Client: The target is a bacterial FeoA family protein: MKKLNELQAGNVGKVQSIGGDVHFQSRITSIGLTPGSIVEIVQNKRKRPLLIYSRDSLIAINRKDAELIEMKGN

The starting nanobody, numbered sequentially along its chain, is: QVQLQESGGGLVQPGGSLRLSCAASGFTFSASEMSWVRQAPGEGREWVSIINPDGDRKYYADSVKGRFTIARDNVKNTLYLLMDSLKSDDTAVYYCARLGASRSDNIVDEAFDVWGQGTQVTVSS

Modelled complex:
Amino acid sequence: MKKLNELQAGNVGKVQSIGGDVHFQSRITSIGLTPGSIVEIVQNKRKRPLLIYSRDSLIAINRKDAELIEMKGN
Amino acid sequence: QVQLQESGGGLVQPGGSLRLSCAASGFTFSASEMSWVRQAPGEGREWVSIINPDGDRKYYADSVKGRFTIARDNVKNTLYLLMDSLKSDDTAVYYCARLGASRSDNIVDEAFDVWGQGTQVTVSS
């Protein structure tokens, strides 16, 4: 199972689950990511936050947070 | 020395069209993701569109999808925003922004490290 940070620019995936504690899950939900969200990776470069596109919104997510978000393929 | 300079804003009627330009200098424009971001009076910044370095992947906010087109000319180091079917809700200062190397804690505005001065677009009857 891949984590969000393991997808490359141009890849599309669906969020399967959000790990971490309740505070983390609430924070990720507040920026627009929930289980079932379809995401496309806009930018995934080392030393930068991931930049993703989901539901017509641009979302920045730091790399450590992305490691806690589990992805299912297309 | 790194600079972004927007132009092409102005006053237009609803349903009208404008083309914004952003001249880039002092960096390798063709290697950078570039974005338009707008800010209406009294509101926070709203991401509008982003384009990858090659120009073949373009993304739009829901509020502008189908009406705005982002484009780039890597020979002229220029970013464009073609705005059609303008509405009063499109009234804002439009900024050109470069996606940077700096880190942020899930705040889109902090992902952009170079900003232009902005160009005003006013849509009123």
């Amino acid at each position: 199972m891949k984590k969000l940070n393991e997808l490359q620019a141009g890849n599309v995936g669906k969020v399967q689950s959000i790990g971490g504690d309740v505070h983390f899950q609430s924070r990720i939900t507040s920026i627009g990511l929930t289980p079932g969200s379809i995401v496309e990776i806009v930018q995934n470069k080392r030393k930068r936050p991931l930049l993703i596109y989901s539901r017509d919104s641009l979302i920045a997510i730091n790399r450590k947070d992305a490691e806690l978000i589990e992805m299912k393929g297309n | 020395q790194v600079q972004l300079q927007e132009s092409g804003g102005g006053l237009v009627q609803p349903g009208g069209s404008l083309r914004l330009s952003c001249a880039a200098s002092g960096f390798t424009f063709s290697a950078s993701e570039m974005s338009w971001v707008r800010q209406a009076p009294g509101e926070g910044r709203e991401w509008v569109s982003i384009i990858n370095p090659d120009g073949d992947r373009k993304y739009y906010a829901d509020s502008v999808k189908g009406r705005f087109t982002i484009a780039r000319d890597n020979v002229k180091n220029t970013l464009y925003l073609l705005m059609d079917s303008l509405k009063s809700d499109d009234t804002a200062v439009y900024y050109c922004a470069r996606l940077g190397a700096s880190r942020s804690d899930n705040i889109v505005d902090e992902a952009f490290d170079v900003w232009g001065q902005g160009t005003q677009v006013t849509v009123s009857s």

Consultant: All structures here are computed, and each replacement's effect is inferred from a predicted interface rather than measured.

Client: What does Gly100→Lys do in the binder's CDR3?

Consultant: Predicted affinity is far lower. The glycine's backbone hydrogen-bonds to target Arg48, whereas with lysine the binder has no reliable placement. A long, positive side chain may be unwelcome beside that arginine. The starting design remains the template, the best sequence so far, on which each variant is built.

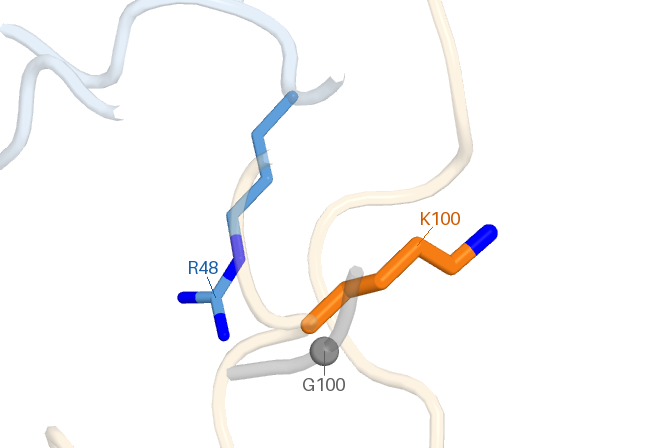
Gly100→Lys is laid onto the earlier pose near target Arg48, with the old residue gray, the new one orange and the target blue. Dashes in these pictures mark polar contacts in a single prediction; the discussion ignores those that don't recur across predictions.

Client: And Gly100→Ala?

Consultant: This too is predicted to impair binding severely. No dependable pose emerges, so the fate of the bond to target Arg48 is unknown. Since alanine adds only a methyl group, I infer that space is tight or that the loop needs a backbone shape that glycine adopts easily.

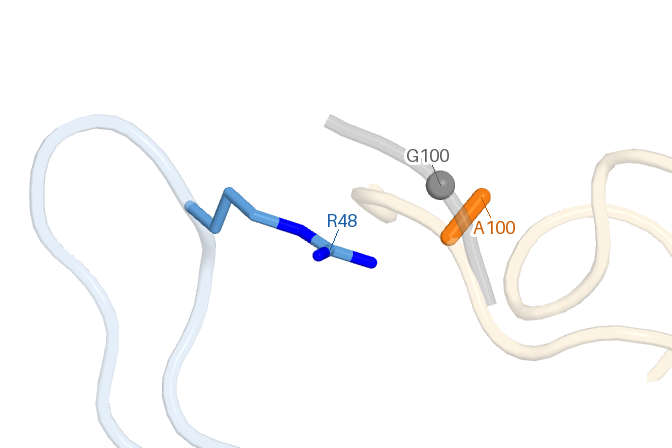
Gly100→Ala is shown beside target Arg48.

Client: What about Tyr59→Arg in CDR2?

Consultant: By the model, that variant is much less likely to bind. The tyrosine hydrogen-bonds to target Glu40 and lies against Glu40, Val42 and Tyr53. Arginine could in principle pair with the glutamate, but the complex becomes uncertain, suggesting that charge cannot substitute for the ring's fit.

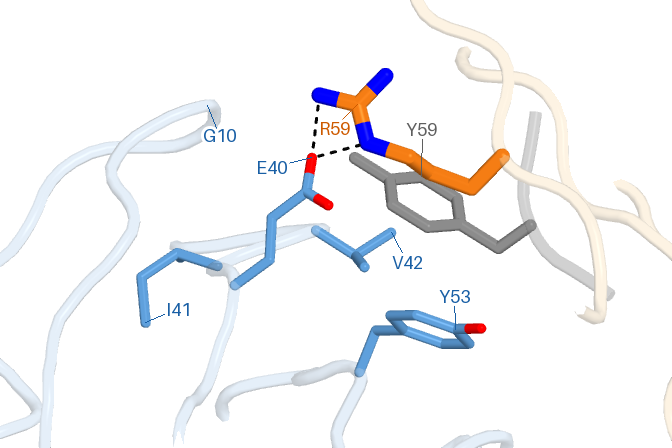
Tyr59→Arg appears with target Glu40, Val42 and Tyr53.

Client: How does Ser102→Tyr in CDR3 fare?

Consultant: It lowers predicted affinity. Serine only grazes target Pro49, while tyrosine rests against it, as aromatic rings often do with proline. However, binder Ile50 loses its contact with target Val42, so accommodating the ring may cost some fit elsewhere.

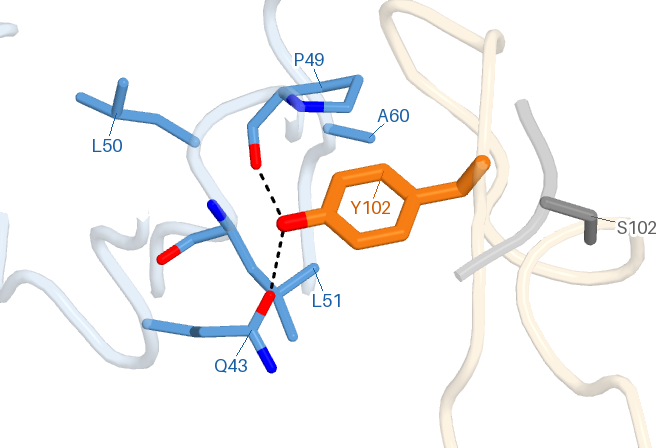
Ser102→Tyr is shown near target Pro49 and Leu51, with the old binder laid onto the new pose.

Client: What happens with Asp105→Ser, in the same loop?

Consultant: Predicted affinity is much higher, and this variant becomes the template. Aspartate has only marginal contact with target Asn62, and serine brushes target Pro49, Ala60, Ile61 and Asn62. Such light contacts do not explain so large a gain. Possibly a small, neutral residue settles here more easily than a carboxylate, which is costly to strip of water.

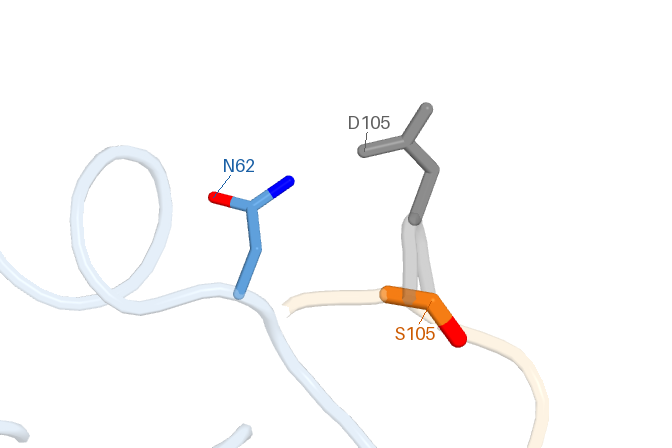
Asp105→Ser is drawn next to target Asn62.

Client: With Ser105 in place, what does Glu33→Thr do in CDR1?

Consultant: It is predicted to destabilize the complex greatly. The template's glutamate leans on target Gln43, and the threonine variant cannot be positioned with confidence. A short, branched side chain may fail to reach that partner.

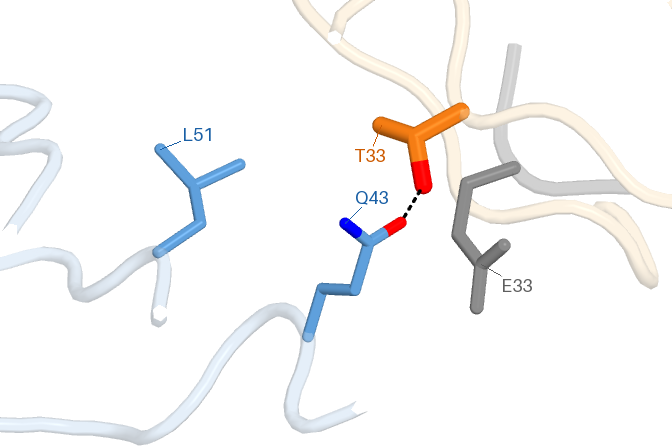
Glu33→Thr appears with target Gln43 and Leu51.

Client: And Ser102→Asp?

Consultant: Predicted affinity is essentially unchanged. In this template the serine skims target Lys47 and Arg48, while aspartate sits against Lys47. Despite the opposite charges, no salt bridge appears, which may be why nothing is gained. The template keeps serine.

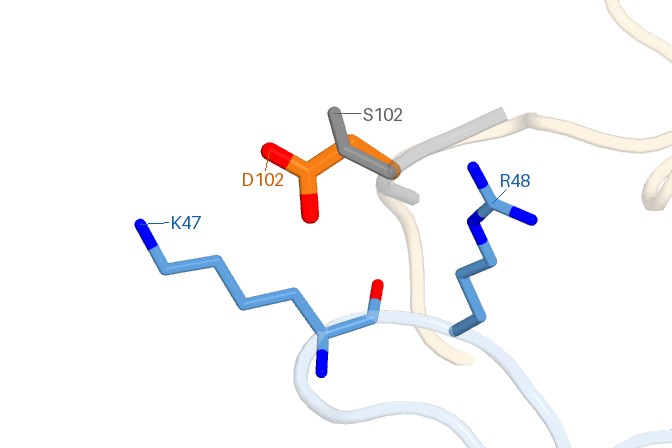
Ser102→Asp is shown beside target Lys47 and Arg48.

Client: What about its neighbor, Arg103→Gly?

Consultant: That replacement is predicted to improve binding and joins Ser105 in the template. Arginine scarcely reaches target Pro49, whereas glycine forms a backbone-to-backbone hydrogen bond with target Lys47. The backbone of binder Ser104 also gains a bond to target Asn62, and binder Val108 meets target Ala60. Added flexibility may let the loop settle, and shedding a positive charge near a basic stretch of the target could help.

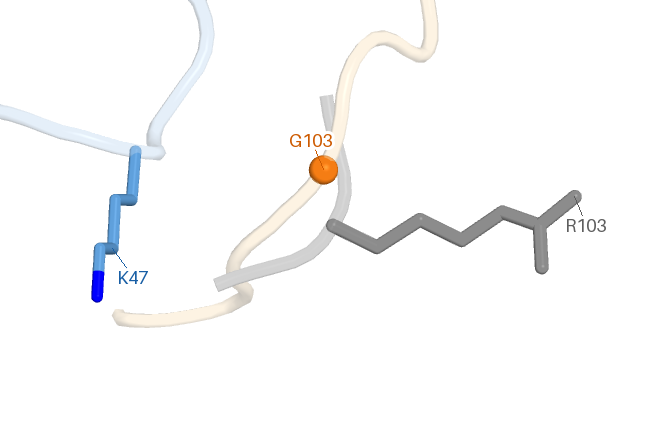
Arg103→Gly is drawn with target Lys47.

Client: How does Leu99→Asn, early in CDR3, compare?

Consultant: The model makes it far less likely to bind. Leucine contacts target Gln43 and Leu51; asparagine keeps only Leu51, and the binder shifts. New contacts form, including a backbone hydrogen bond from binder Ala31 to target Lys45, but CDR3 loses bonds to target Lys47 and Asn62. A polar amide seems a poor substitute for a hydrophobic side chain here.

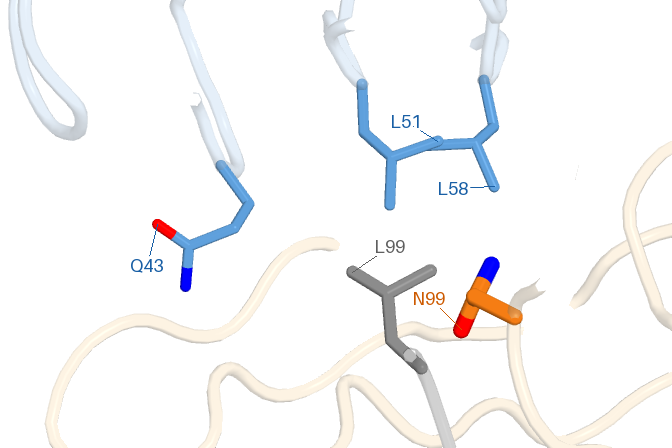
Leu99→Asn appears among target Gln43, Leu51 and Leu58.

Client: What does Gly100→Asp give?

Consultant: A much lower predicted affinity. Glycine now makes only faint contact with target Arg48, while aspartate forms salt bridges with target Lys45 and Arg48. Those favorable-looking contacts do not explain the result. With positive, neutral and negative replacements all faring badly, the likelier requirement is glycine's size or backbone freedom.

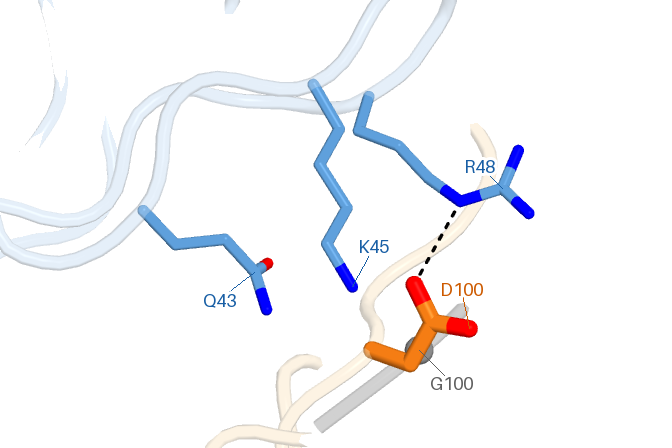
Gly100→Asp is shown with target Gln43, Lys45 and Arg48.

Client: And Tyr59→Leu?

Consultant: It is predicted to impair binding heavily, leaving no trustworthy pose. Leucine is hydrophobic, but it has neither a hydroxyl for target Glu40 nor a flat ring to lay against target Val42 and Tyr53. Together with the arginine variant, this suggests that the site favors tyrosine's combination of the two.

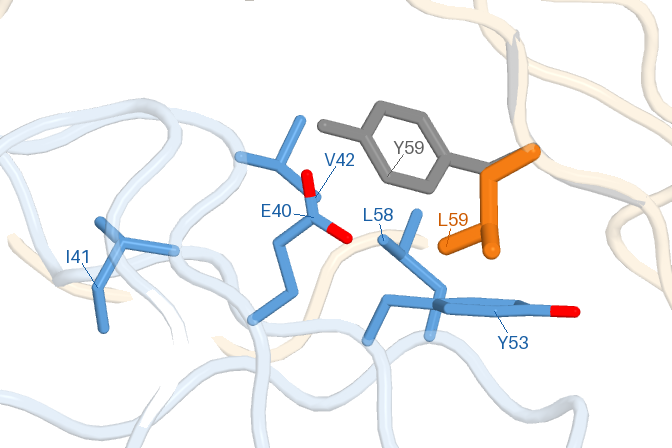
Tyr59→Leu is laid onto the earlier pose beside target Glu40, Val42 and Tyr53.

Client: What about Phe112→Ile, toward the end of CDR3?

Consultant: Predicted affinity falls sharply. Phenylalanine only brushes target Leu58, and isoleucine has no consistent target contact. The binder moves: its Ala101 gains contacts with target Pro49 and Leu51, but its framework Trp47 leaves target Ser57 and Leu58, and its Lys65 loses a hydrogen bond to target Tyr53. The ring may therefore support the nanobody's own shape.

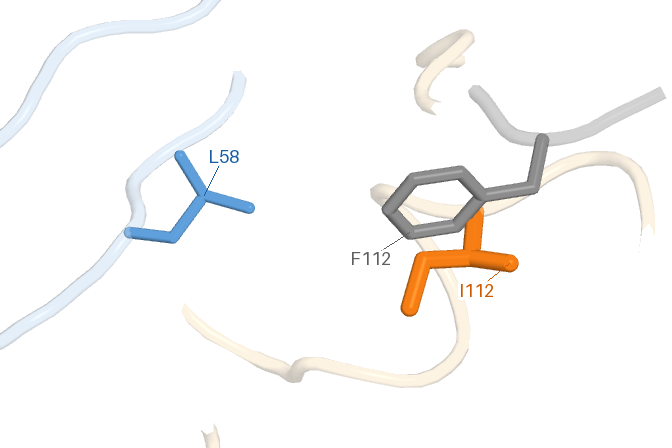
Phe112→Ile is drawn near target Leu58.

Client: How does Ser102→Met turn out?

Consultant: This variant is much less likely to bind, by the model. Serine's light contacts with target Lys47 and Arg48 give way to a similarly light one with Pro49. Binder Glu33, Gly103 and Asn106 lose hydrogen bonds to target Gln43, Lys47 and Asn62, respectively. The longer side chain appears to disturb its surroundings while adding little.

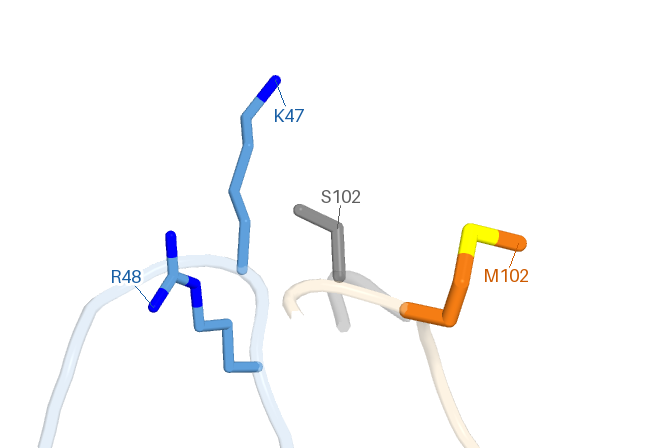
Ser102→Met appears beside target Lys47 and Arg48.

Client: What does Ser102→Tyr do now that the template carries Gly103 and Ser105?

Consultant: Predicted affinity is again lower. The ring now lies against target Lys47, which serine only skims, so the contacts offer no clear cause. Across this position, small polar residues seem better tolerated than bulky ones.

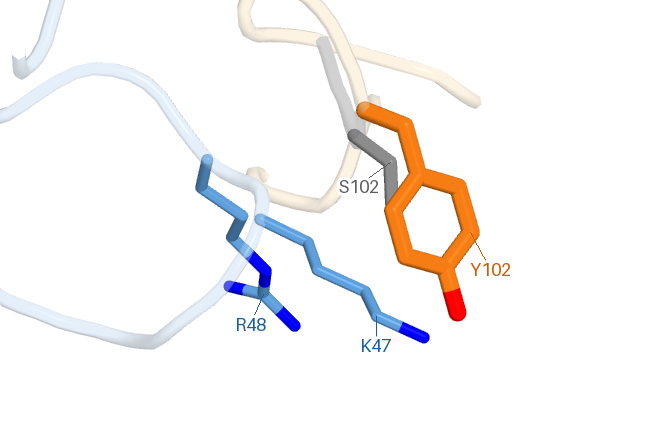
Ser102→Tyr is shown with target Lys47 and Arg48.

Client: And Leu99→Phe?

Consultant: It is predicted to destabilize the complex. The side chain keeps target Leu51 but trades Gln43 for Ala60, and the binder repositions. Binder Ser104 gains a hydrogen bond to target Asp65, while binder Ile50 parts from target Val42 and Gly103 loses its bond to target Lys47. The penalty is smaller than with asparagine, suggesting that hydrophobicity matters and that leucine's size fits better.

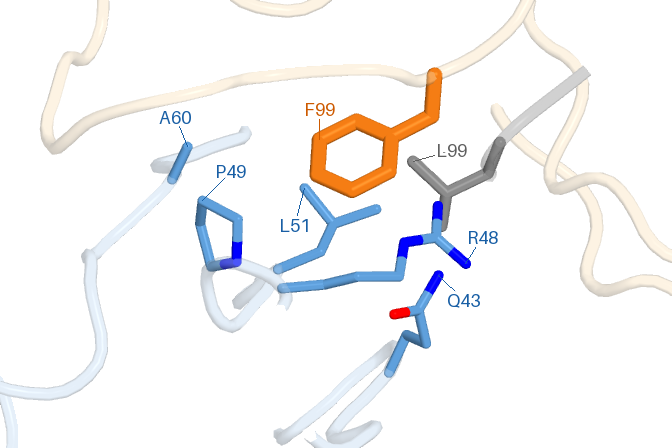
Leu99→Phe is drawn among target Gln43, Leu51 and Ala60.

Client: What happens with Ala111→Leu in CDR3?

Consultant: Predicted affinity is higher, so Leu111 enters the template. Alanine hardly reaches target Leu51, whereas leucine nestles against target Leu58 and Ala60, plausibly covering more of that strand's hydrophobic surface. Binder Ala31 and Arg57 gain hydrogen bonds to target Lys45 and Val42, respectively. Binder Ile50 loses its contact with Val42, and Gly103 its bond to target Lys47, so neither interaction seems essential.

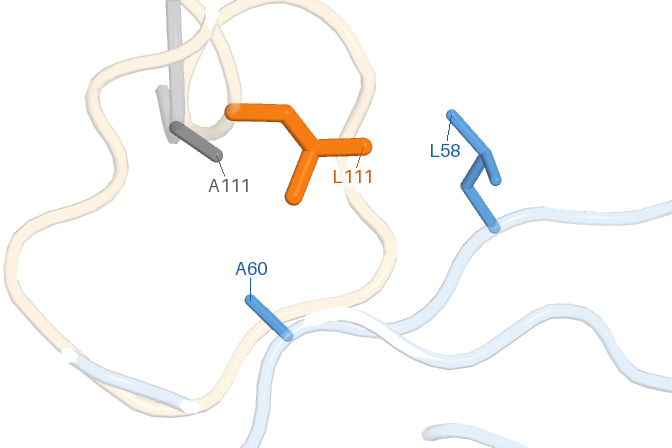
Ala111→Leu appears with target Leu58 and Ala60, with the old binder laid onto the new pose.

Client: What about Asn106→Val, also in CDR3?

Consultant: That is predicted to impair binding. Asparagine rests on Ile31 in a target helix and hydrogen-bonds to its backbone. Valine touches target Ile31 and Ile59, but its side chain cannot make that bond, and binder Leu111 loses contact with target Ala60. The added hydrophobic contact apparently does not repay those losses.

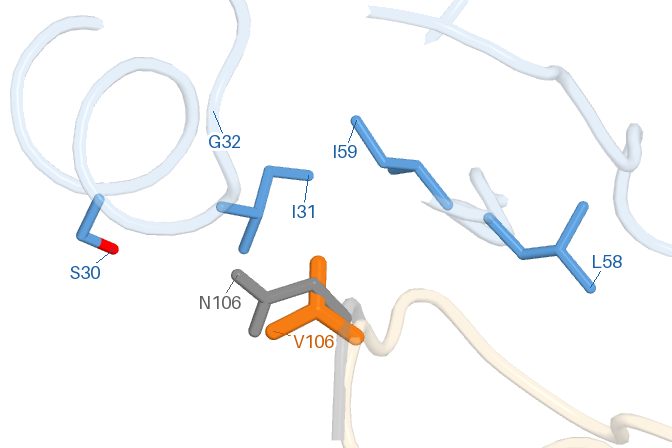
Asn106→Val is shown near target Ile31, Leu58 and Ile59.

Client: Which design ranks highest overall?

Consultant: The one carrying Arg103→Gly/Asp105→Ser/Ala111→Leu, with a confidently modelled interface and far higher predicted affinity than the start. Its sequence is: QVQLQESGGGLVQPGGSLRLSCAASGFTFSASEMSWVRQAPGEGREWVSIINPDGDRKYYADSVKGRFTIARDNVKNTLYLLMDSLKSDDTAVYYCARLGASGSSNIVDELFDVWGQGTQVTVSS

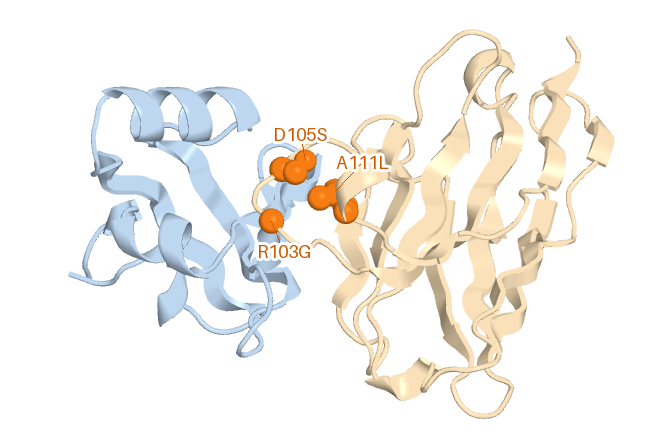
The whole final complex is shown with the target pale blue, the binder pale orange and the side chains that differ from the start as orange spheres.

Client: So what does this target want from a binder?

Consultant: The predictions favor well-fitted hydrophobic contact with the target's strands: binder Leu99 on target Leu51, Leu111 on target Leu58 and Ala60, and Tyr59 on target Val42 and Tyr53, with a hydrogen bond to Glu40. They also favor polar partners of the right reach, namely binder Glu33 for target Gln43 and Lys45, and Asn106 for the backbone of target Ile31. Binder Trp47, Ile50, Arg57, Lys65 and Ser104 contribute contacts too, though no variant tests them.

In the binder's CDR3, they favor glycine at 100 and 103, a small polar residue at 102, phenylalanine at 112, and serine at 105, whose backbone bonds to that of target Ala60 in the final design. They argue against adding a side chain at 100, bulk at 102, aspartate at 105, an amide or a ring at 99, and giving up Glu33, Tyr59 or Asn106. Even a new salt bridge can accompany lower predicted affinity, so judge each replacement by the fit of the whole interface.